Mutating a minibinder against Bacillus subtilis YugN

The target is the uncharacterized protein YugN from Bacillus subtilis.

Target sequence: MIPIPSAIDGQSFLLQELEQVMKPLGYVINGGWEYDHGYFDYKIDDRDGYLFLRIPVNAVQGSLDERGAAVRIGTPFMLRQVFQADVDDHAEGGPFQSLFNQFSEPERRDAEIDPAFLDIGASLVKELEDVLLH

Starting minibinder: DVEVSDLEHPERVHLRIGARVIRGLLAKMRRIPDPNSPRYQRLAARVAGWLEMAEAFSPAVGEVLRRKHRRMAQ

The two are predicted to dock like this:
Amino acid sequence: MIPIPSAIDGQSFLLQELEQVMKPLGYVINGGWEYDHGYFDYKIDDRDGYLFLRIPVNAVQGSLDERGAAVRIGTPFMLRQVFQADVDDHAEGGPFQSLFNQFSEPERRDAEIDPAFLDIGASLVKELEDVLLH
Amino acid sequence: DVEVSDLEHPERVHLRIGARVIRGLLAKMRRIPDPNSPRYQRLAARVAGWLEMAEAFSPAVGEVLRRKHRRMAQ
Repeated sequence: MIPIPSAIDGQSFLLQELEQVMKPLGYVINGGWEYDHGYFDYKIDDRDGYLFLRIPVNAVQGSLDERGAAVRIGTPFMLRQVFQADVDDHAEGGPFQSLFNQFSEPERRDAEIDPAFLDIGASLVKELEDVLLH
Repeated sequence: DVEVSDLEHPERVHLRIGARVIRGLLAKMRRIPDPNSPRYQRLAARVAGWLEMAEAFSPAVGEVLRRKHRRMAQ
């Protein structure tokens, strides 16, 4: 993963406010929401695995609830994930499994990010700074 | 003229995201009555910066994105 330093890091918002701003820009709330943390994800590309800009959020206190929850933004980062589980869905004898030798690799490990997309990630974070802090 | 179908995949990604961002910036700029205001000028600089980034990445992407920008600005 590649961190993208930003002035939004450490800033607090009502979760509802973040949703109203970020969802129209193309962010989705990722299913990592349990009691006290979650992510807003912007999918940049999905052709060779998934490339995301990920904005972590943590509950200011206690756990997240449906309304009135306050969250603090963490450090934005870019992450590329190669889903080895999709290859494992072919474990019933598909030749695809043998070609990749996927059992020897760490699952869900972040993969190297194509430098062509680094400027996109930085510019998307700059967009968030403009809409959240100004 | 370069067409979207001529672009390689990373170029198409840059174009898709760049067009969305520029459209949003232009929409904000239209709501500002004075184009000489600092806020208007800051937003205009962001549009220009995105166009420059796209062209530096690929002259083909830069050409297509500038063409889309001109149409959006009308």

Every structure and effect on binding described here is a computed prediction, not a measurement.

1. For binder mutations H9D, P10M and H14L, the predicted binding outlook is strongly negative. In the starting binder's first helix, H9 hydrogen-bonds to target D45, P10 rests on target F117, and H14 bonds to the backbone of target A116. The mutant cannot be placed reliably on the target. An aspartate facing D45 could be repelled, but any of the three changes may be responsible. The starting design stays.

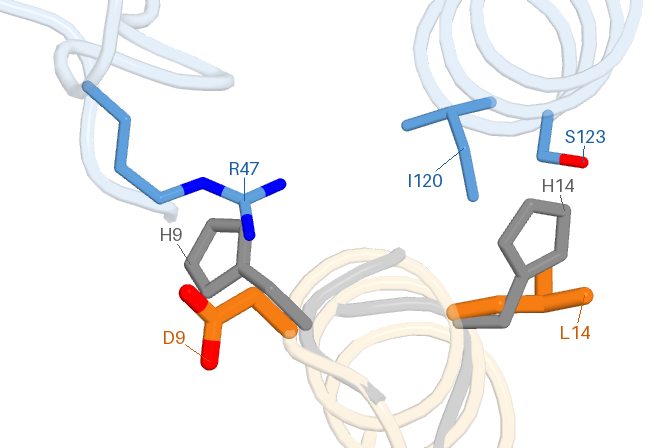
H9D and H14L near target R47, I120 and S123, with old side chains in gray, new ones in orange and target residues in blue. Throughout, dashed lines are the polar contacts of just the one model drawn; the text follows the consensus of the predictions, so the two can differ.

2. Following H9Y, V13M and V21H, the modelled complex is less stable. Binder Y9 bonds to the backbone of target I44 instead of to D45, the longer binder M13 reaches target Y42 and I120, and binder H21 gains a hydrogen bond to target D130. However, the binder shifts, and its H14 and R16 lose their bonds to the target backbone. The larger side chains may gain their contacts at the expense of the overall fit.

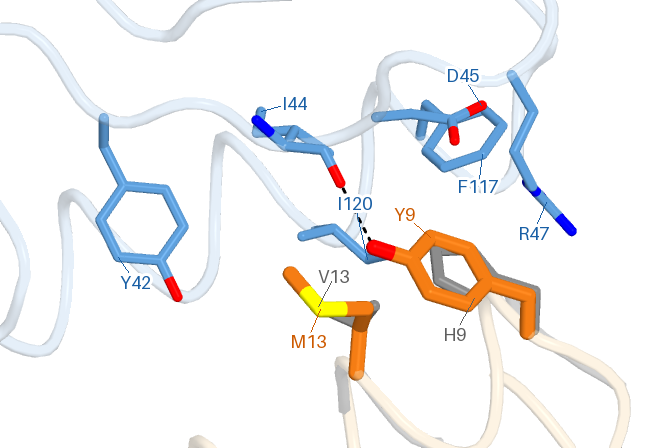
H9Y and V13M with target Y42, I44, D45, R47, F117 and I120.

3. If H9N, H14W and R46E are made, the binder is expected to bind far worse, and no dependable arrangement of the complex emerges. R46, on the binder's second helix, starts out in a salt bridge with target D130, so glutamate would turn attraction into repulsion. That is a plausible cost, though two hydrogen-bonding histidines disappear at the same time.

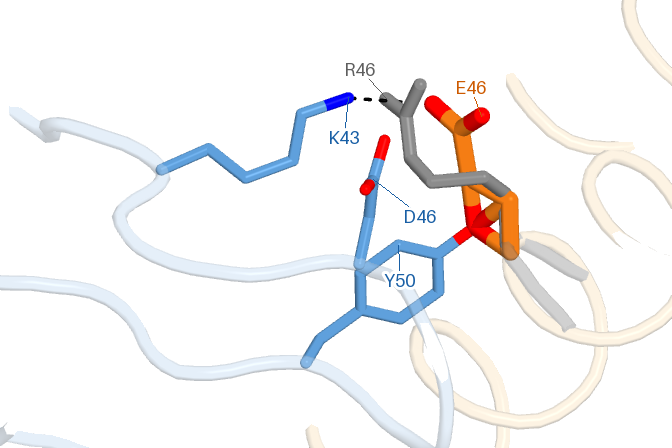
R46E with target K43, D46 and Y50.

4. H9E, R16Y and R20K are predicted to diminish binding sharply, leaving the binder's position uncertain. All three original residues make hydrogen bonds: H9 to target D45, R16 to the backbone of target I44, and R20 to target Y42. Binder R20 also pairs with target E127. Lysine keeps that positive charge but has less reach, and position 9 again presents an acid to an acid. Their separate effects are unknown.

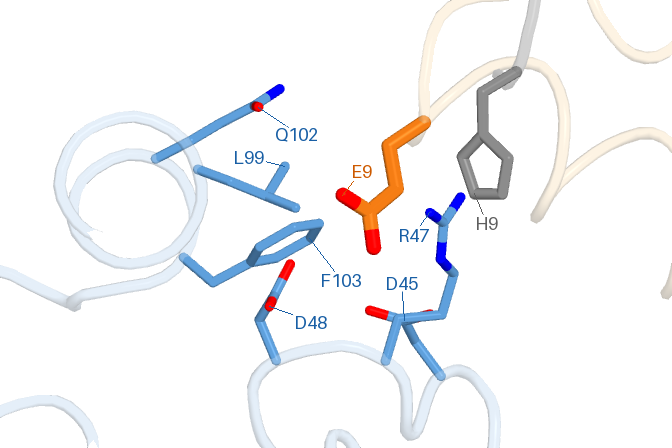
H9E with target residues including D45, R47 and D48.

5. The computed outlook for H14T and I17V is strongly negative. In the starting design, binder I17 sits among target Y42, I44, I120 and L124, and binder H14 also leans on I120. Both replacements are smaller and may cover this hydrophobic patch poorly, although the mutant has no trustworthy docked structure in which to check that.

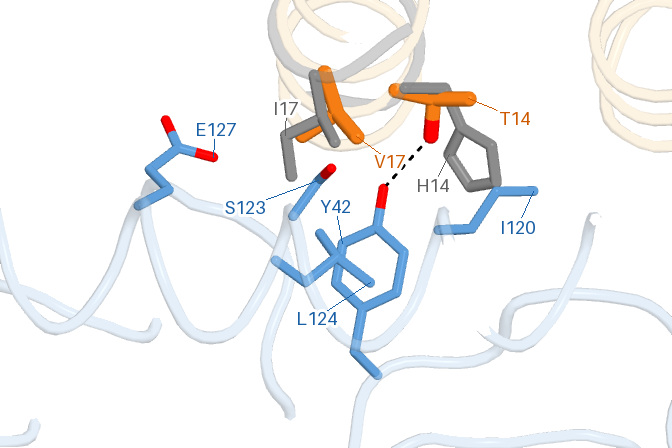
I17V and H14T with target Y42, I120, S123, L124 and E127.

6. Following W50Y, the complex is predicted to be less stable. Binder W50 lies against target S123, whereas tyrosine only grazes target D119, I120 and S123. The binder shifts: its E8 gains a salt bridge to target R47, but its H9 lets go of target D45 and R47. Tryptophan's larger ring system probably helps hold the binder in position.

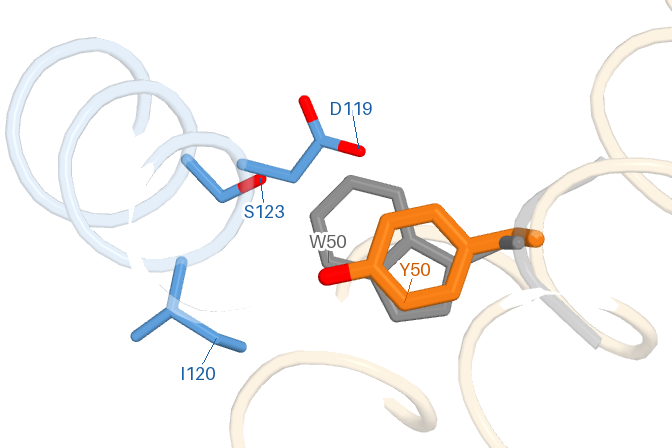
W50Y with target D119, I120 and S123.

7. With H14F and M53Y, the binder is expected to bind far worse. Phenylalanine cannot make the hydrogen bond from binder H14 to the target A116 backbone, and tyrosine puts a rigid ring where flexible binder M53 meets target D119. The mutant settles into no convincing position, so the contacts cannot say which change matters.

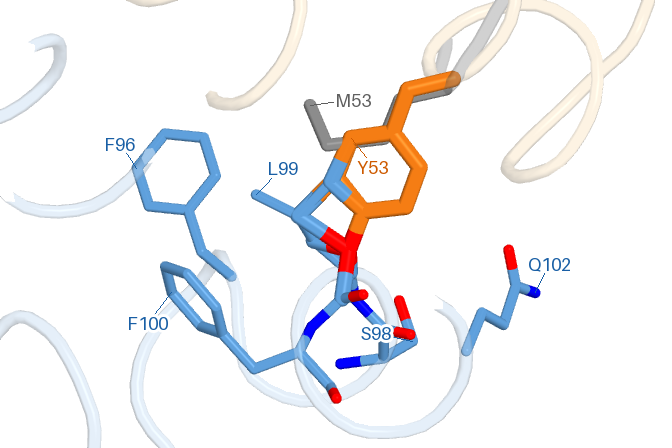
M53Y with target F96, S98, L99, F100 and Q102.

8. P10D and R16D are predicted to diminish binding slightly. Binder D10 still touches target F117 but sits near the like charges of target D45 and D114. Binder D16 loses arginine's bond to the target I44 backbone and finds no lasting replacement. The small penalty suggests that this bond is not essential. The starting design remains the best design so far.

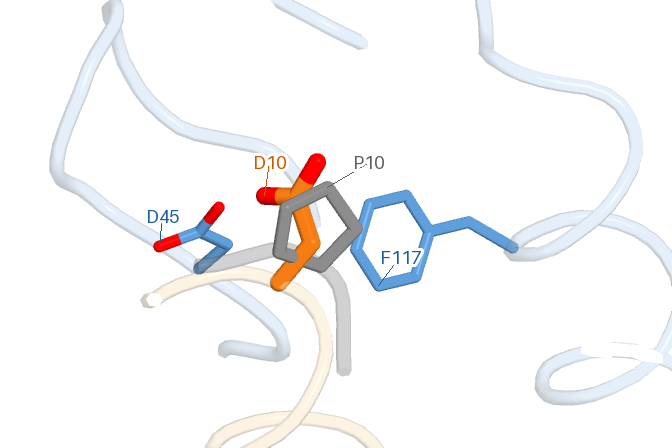
P10D with target D45 and F117.

9. For R46Q, the predicted binding outlook is positive. Glutamine stays against target D130 but gives up the salt bridge. Elsewhere, binder P10, V13 and F57 gain contacts with target A116, I120 and D119, respectively, while binder H14 and R20 lose hydrogen bonds. A shorter, neutral side chain may let the helices settle more comfortably, though this mixed exchange offers no clear explanation. The R46Q mutant becomes the best design so far.

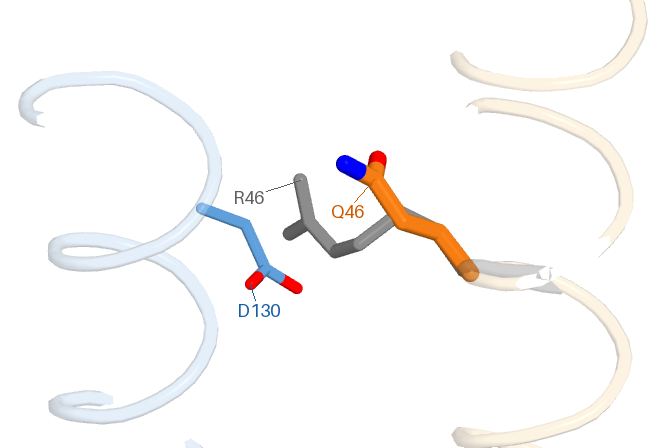
R46Q with target D130.

10. Following R20Y, Q46N and M53Q, the modelled complex is far less stable and has no well-defined geometry. Tyrosine cannot replace the salt bridge between binder R20 and target E127. The other two mutations alter side chains that now rest on target D130 and K126. The lost charge is a reasonable suspect, but this mutant does not isolate it.

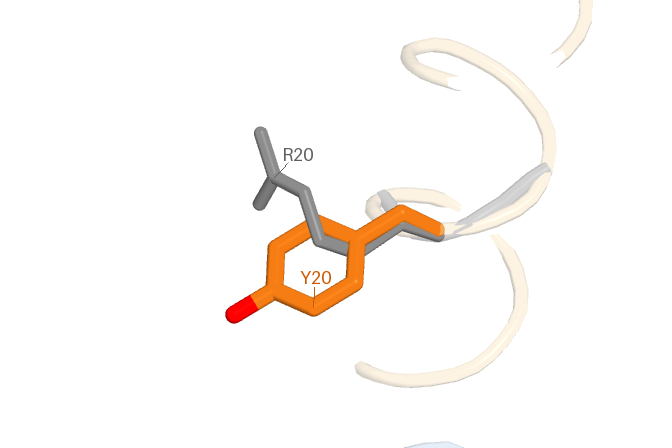
R20Y, with no target residue close enough to draw.

11. If P10V is made, the binder is expected to bind far worse. Binder P10 lies on target A116 and F117. Valine keeps F117 but meets target I44, D45 and R47 as the binder takes up a different orientation. Proline suits the start of a helix, as does the aspartate in mutant 8, while branched valine is less at home there. Local backbone shape may therefore matter more than hydrophobicity.

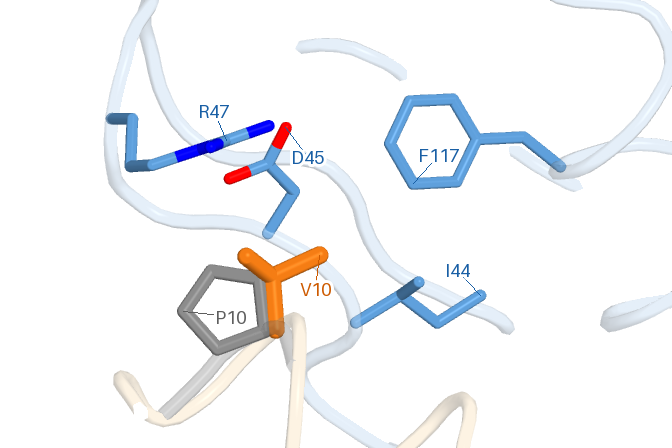
P10V with target I44, D45, R47 and F117.

12. R12K, H14F and M53R are predicted to boost binding. Their contact partners are unchanged: binder position 12 has no consistent one, 14 stays on target I120, and 53 stays on target K126. Phenylalanine may suit the nonpolar I120 better, and arginine's long stem can lie alongside a lysine despite their like charges, but no single mutation can be credited. Since H14F also appears in mutant 7, its surroundings seem to matter. All three mutations join R46Q in the best design so far.

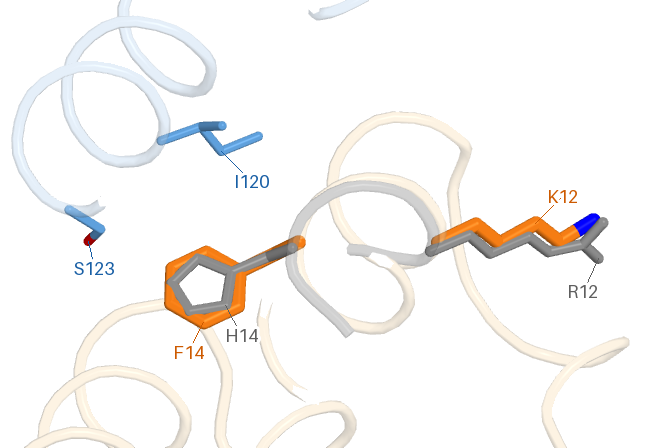
H14F and R12K with target I120 and S123.

13. The computed outlook for F14W and R20S is negative. Binder W14 keeps its contact with target I120 and adds a hydrogen bond to target D119. Serine, however, loses both binder R20's contact with target L25 and its salt bridge to target E127. That loss may outweigh the new bond, or the larger ring may carry a cost of its own.

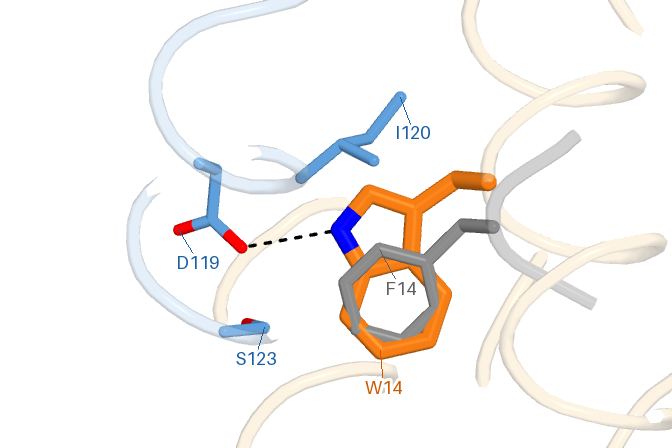
F14W with target D119, I120 and S123.

14. Following E63R, the modelled complex is about equally stable. Position 63 is on the binder's third helix, and neither side chain engages the target consistently, which probably explains why reversing the charge does so little. Binder R16 loses its bond to the target I44 backbone without an evident penalty. The best design so far is unchanged.

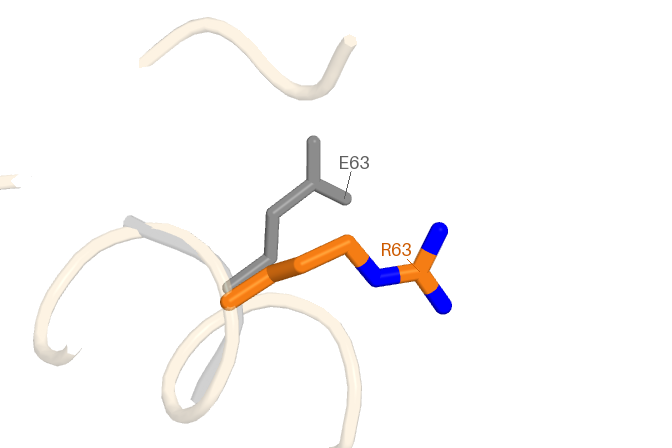
E63R, with no target residue close enough to draw.

15. If R53N is made, the binder is expected to bind worse. Binder R53 reaches target K126, whereas the short asparagine only brushes target S123. A new contact between binder V13 and target I44 does not make up the difference. Methionine at this position also reaches K126, suggesting that a long, flexible side chain is useful here.

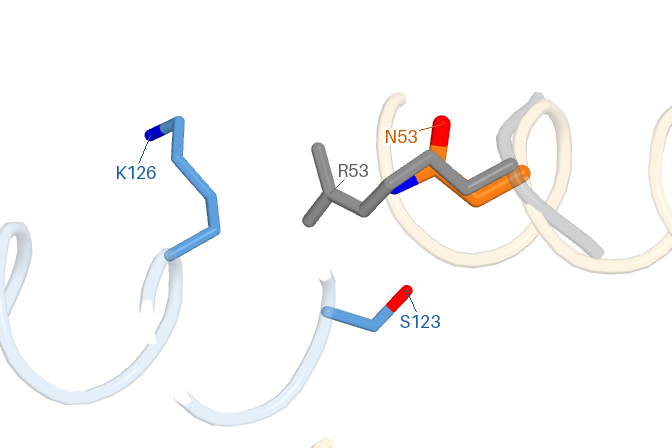
R53N with target S123 and K126.

16. E8T and Q46R together are predicted to leave binding about the same. Binder position 8, in a loop, has no lasting target contact before or after. The restored R46 touches target D130 and forms a salt bridge with target E127, which also gains a hydrogen bond from binder W50 but loses its bridge to binder R20. E127 may simply be trading partners for little net gain. Neither mutation is kept.

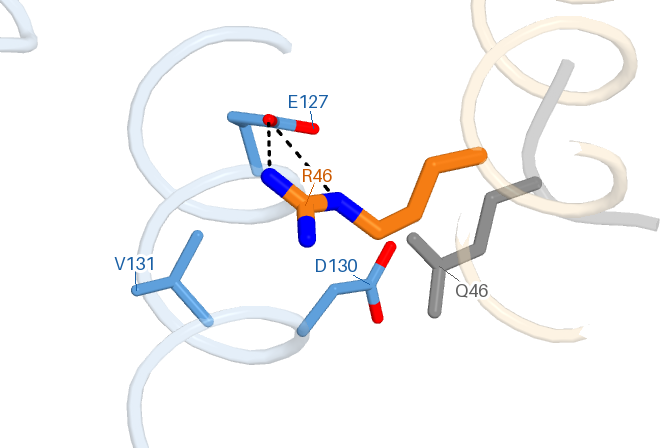
Q46R with target E127, D130 and V131.

17. For E8T alone, the predicted binding outlook is strongly negative. The binder docks differently, yet neither glutamate nor threonine holds a contact with the target, so local contacts do not explain the result. Comparison with mutant 16 suggests that arginine at binder position 46 offsets the effect.

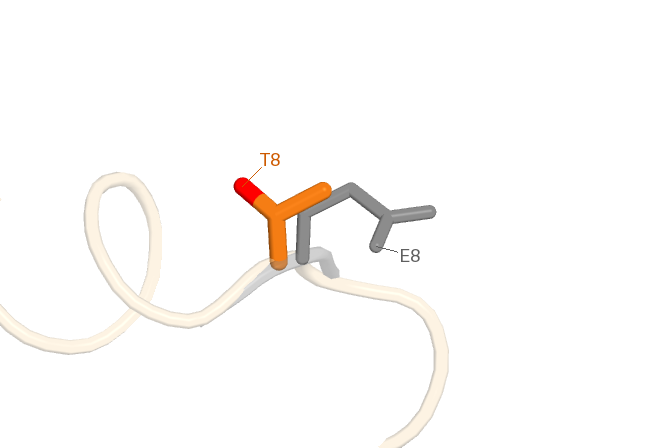
E8T, with no target residue close enough to draw.

18. Following V21A and E63R, the modelled complex is more stable. Binder V21 presses against target E127, while alanine hardly reaches it, and binder R63 again has no regular target partner. Because E63R alone is about neutral, V21A probably drives the gain, by itself or in combination. Alanine favors helices and may leave more room for E127 beside binder R20. Both mutations enter the best design so far.

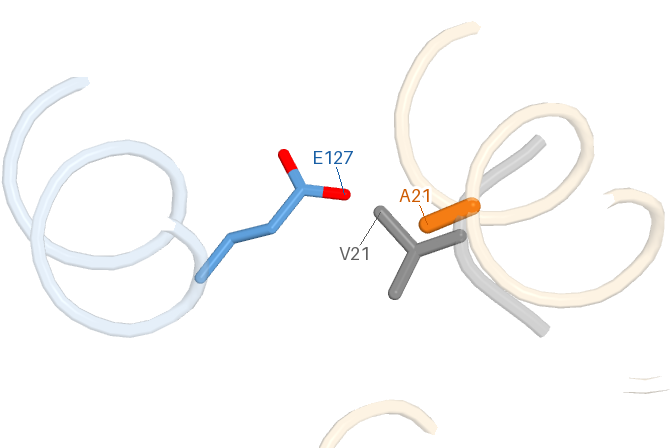
V21A with target E127.

19. If Q46N is made, the binder is expected to bind about equally well. The shorter amide still rests on target D130. Binder R16 and R20 gain hydrogen bonds to target Y42 and the target L25 backbone, respectively, while binder V13 loses target F117. Either amide seems acceptable, which hints that Q46N is not the main problem in mutant 10. Q46 is retained.

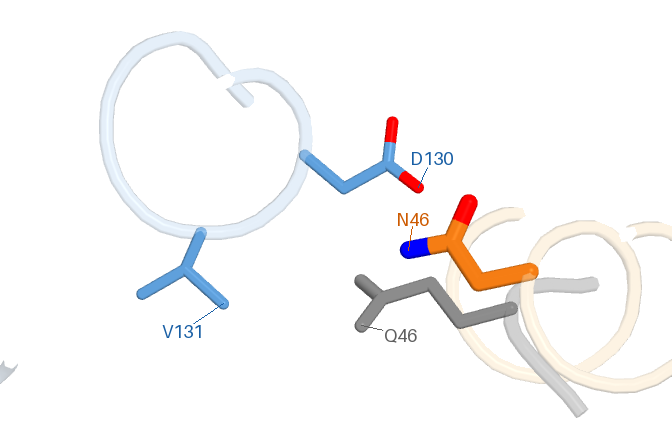
Q46N with target D130 and V131.

The best design overall is mutant 18, which carries R12K, H14F, V21A, R46Q, M53R and E63R. Its interface is modelled with confidence, and it is predicted to bind far better than the starting design.

Final sequence: DVEVSDLEHPEKVFLRIGARAIRGLLAKMRRIPDPNSPRYQRLAAQVAGWLERAEAFSPAVGRVLRRKHRRMAQ

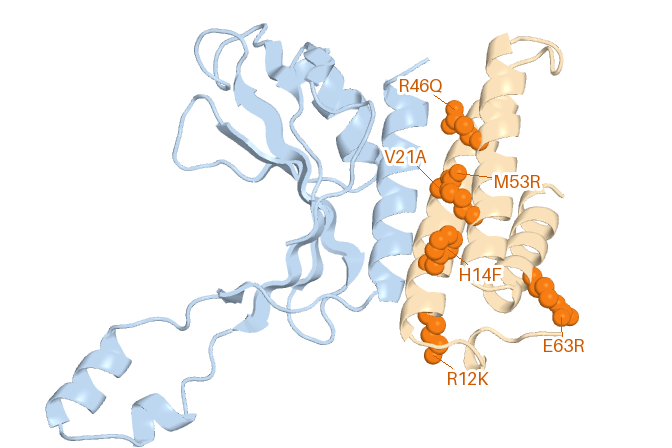
The whole final complex, with the target in pale blue, the binder in pale orange and side chains that differ from the start as orange spheres.

The predictions favor a binder whose first helix covers YugN's hydrophobic patch of Y42, I44, F117, I120 and L124. That job falls to a proline at binder position 10, branched nonpolar residues at 13 and 17, and an aromatic ring at 14. Polar contacts frame the patch: binder H9 bonds to target D45 and R47, and binder R20 pairs with target E127. The bond from binder R16 to the target backbone appears more dispensable. A small residue is favored at binder position 21.

On the binder's second helix, the predictions favor a neutral amide at 46 against target D130, tryptophan at 50 over target S123 and E127, and a long, flexible side chain at 53 beside target K126. Binder F57 covers target A116, D119 and I120, though no alternative is tested there.

The clearest changes to avoid are P10V, W50Y, R53N and E8T on its own. Acids at binder position 9, a smaller residue at 17 and replacements for R20 also look unfavorable, but each appears only alongside other mutations. Throughout these predictions, an extra hydrogen bond or salt bridge is no guarantee of improvement, especially when the binder moves to make it.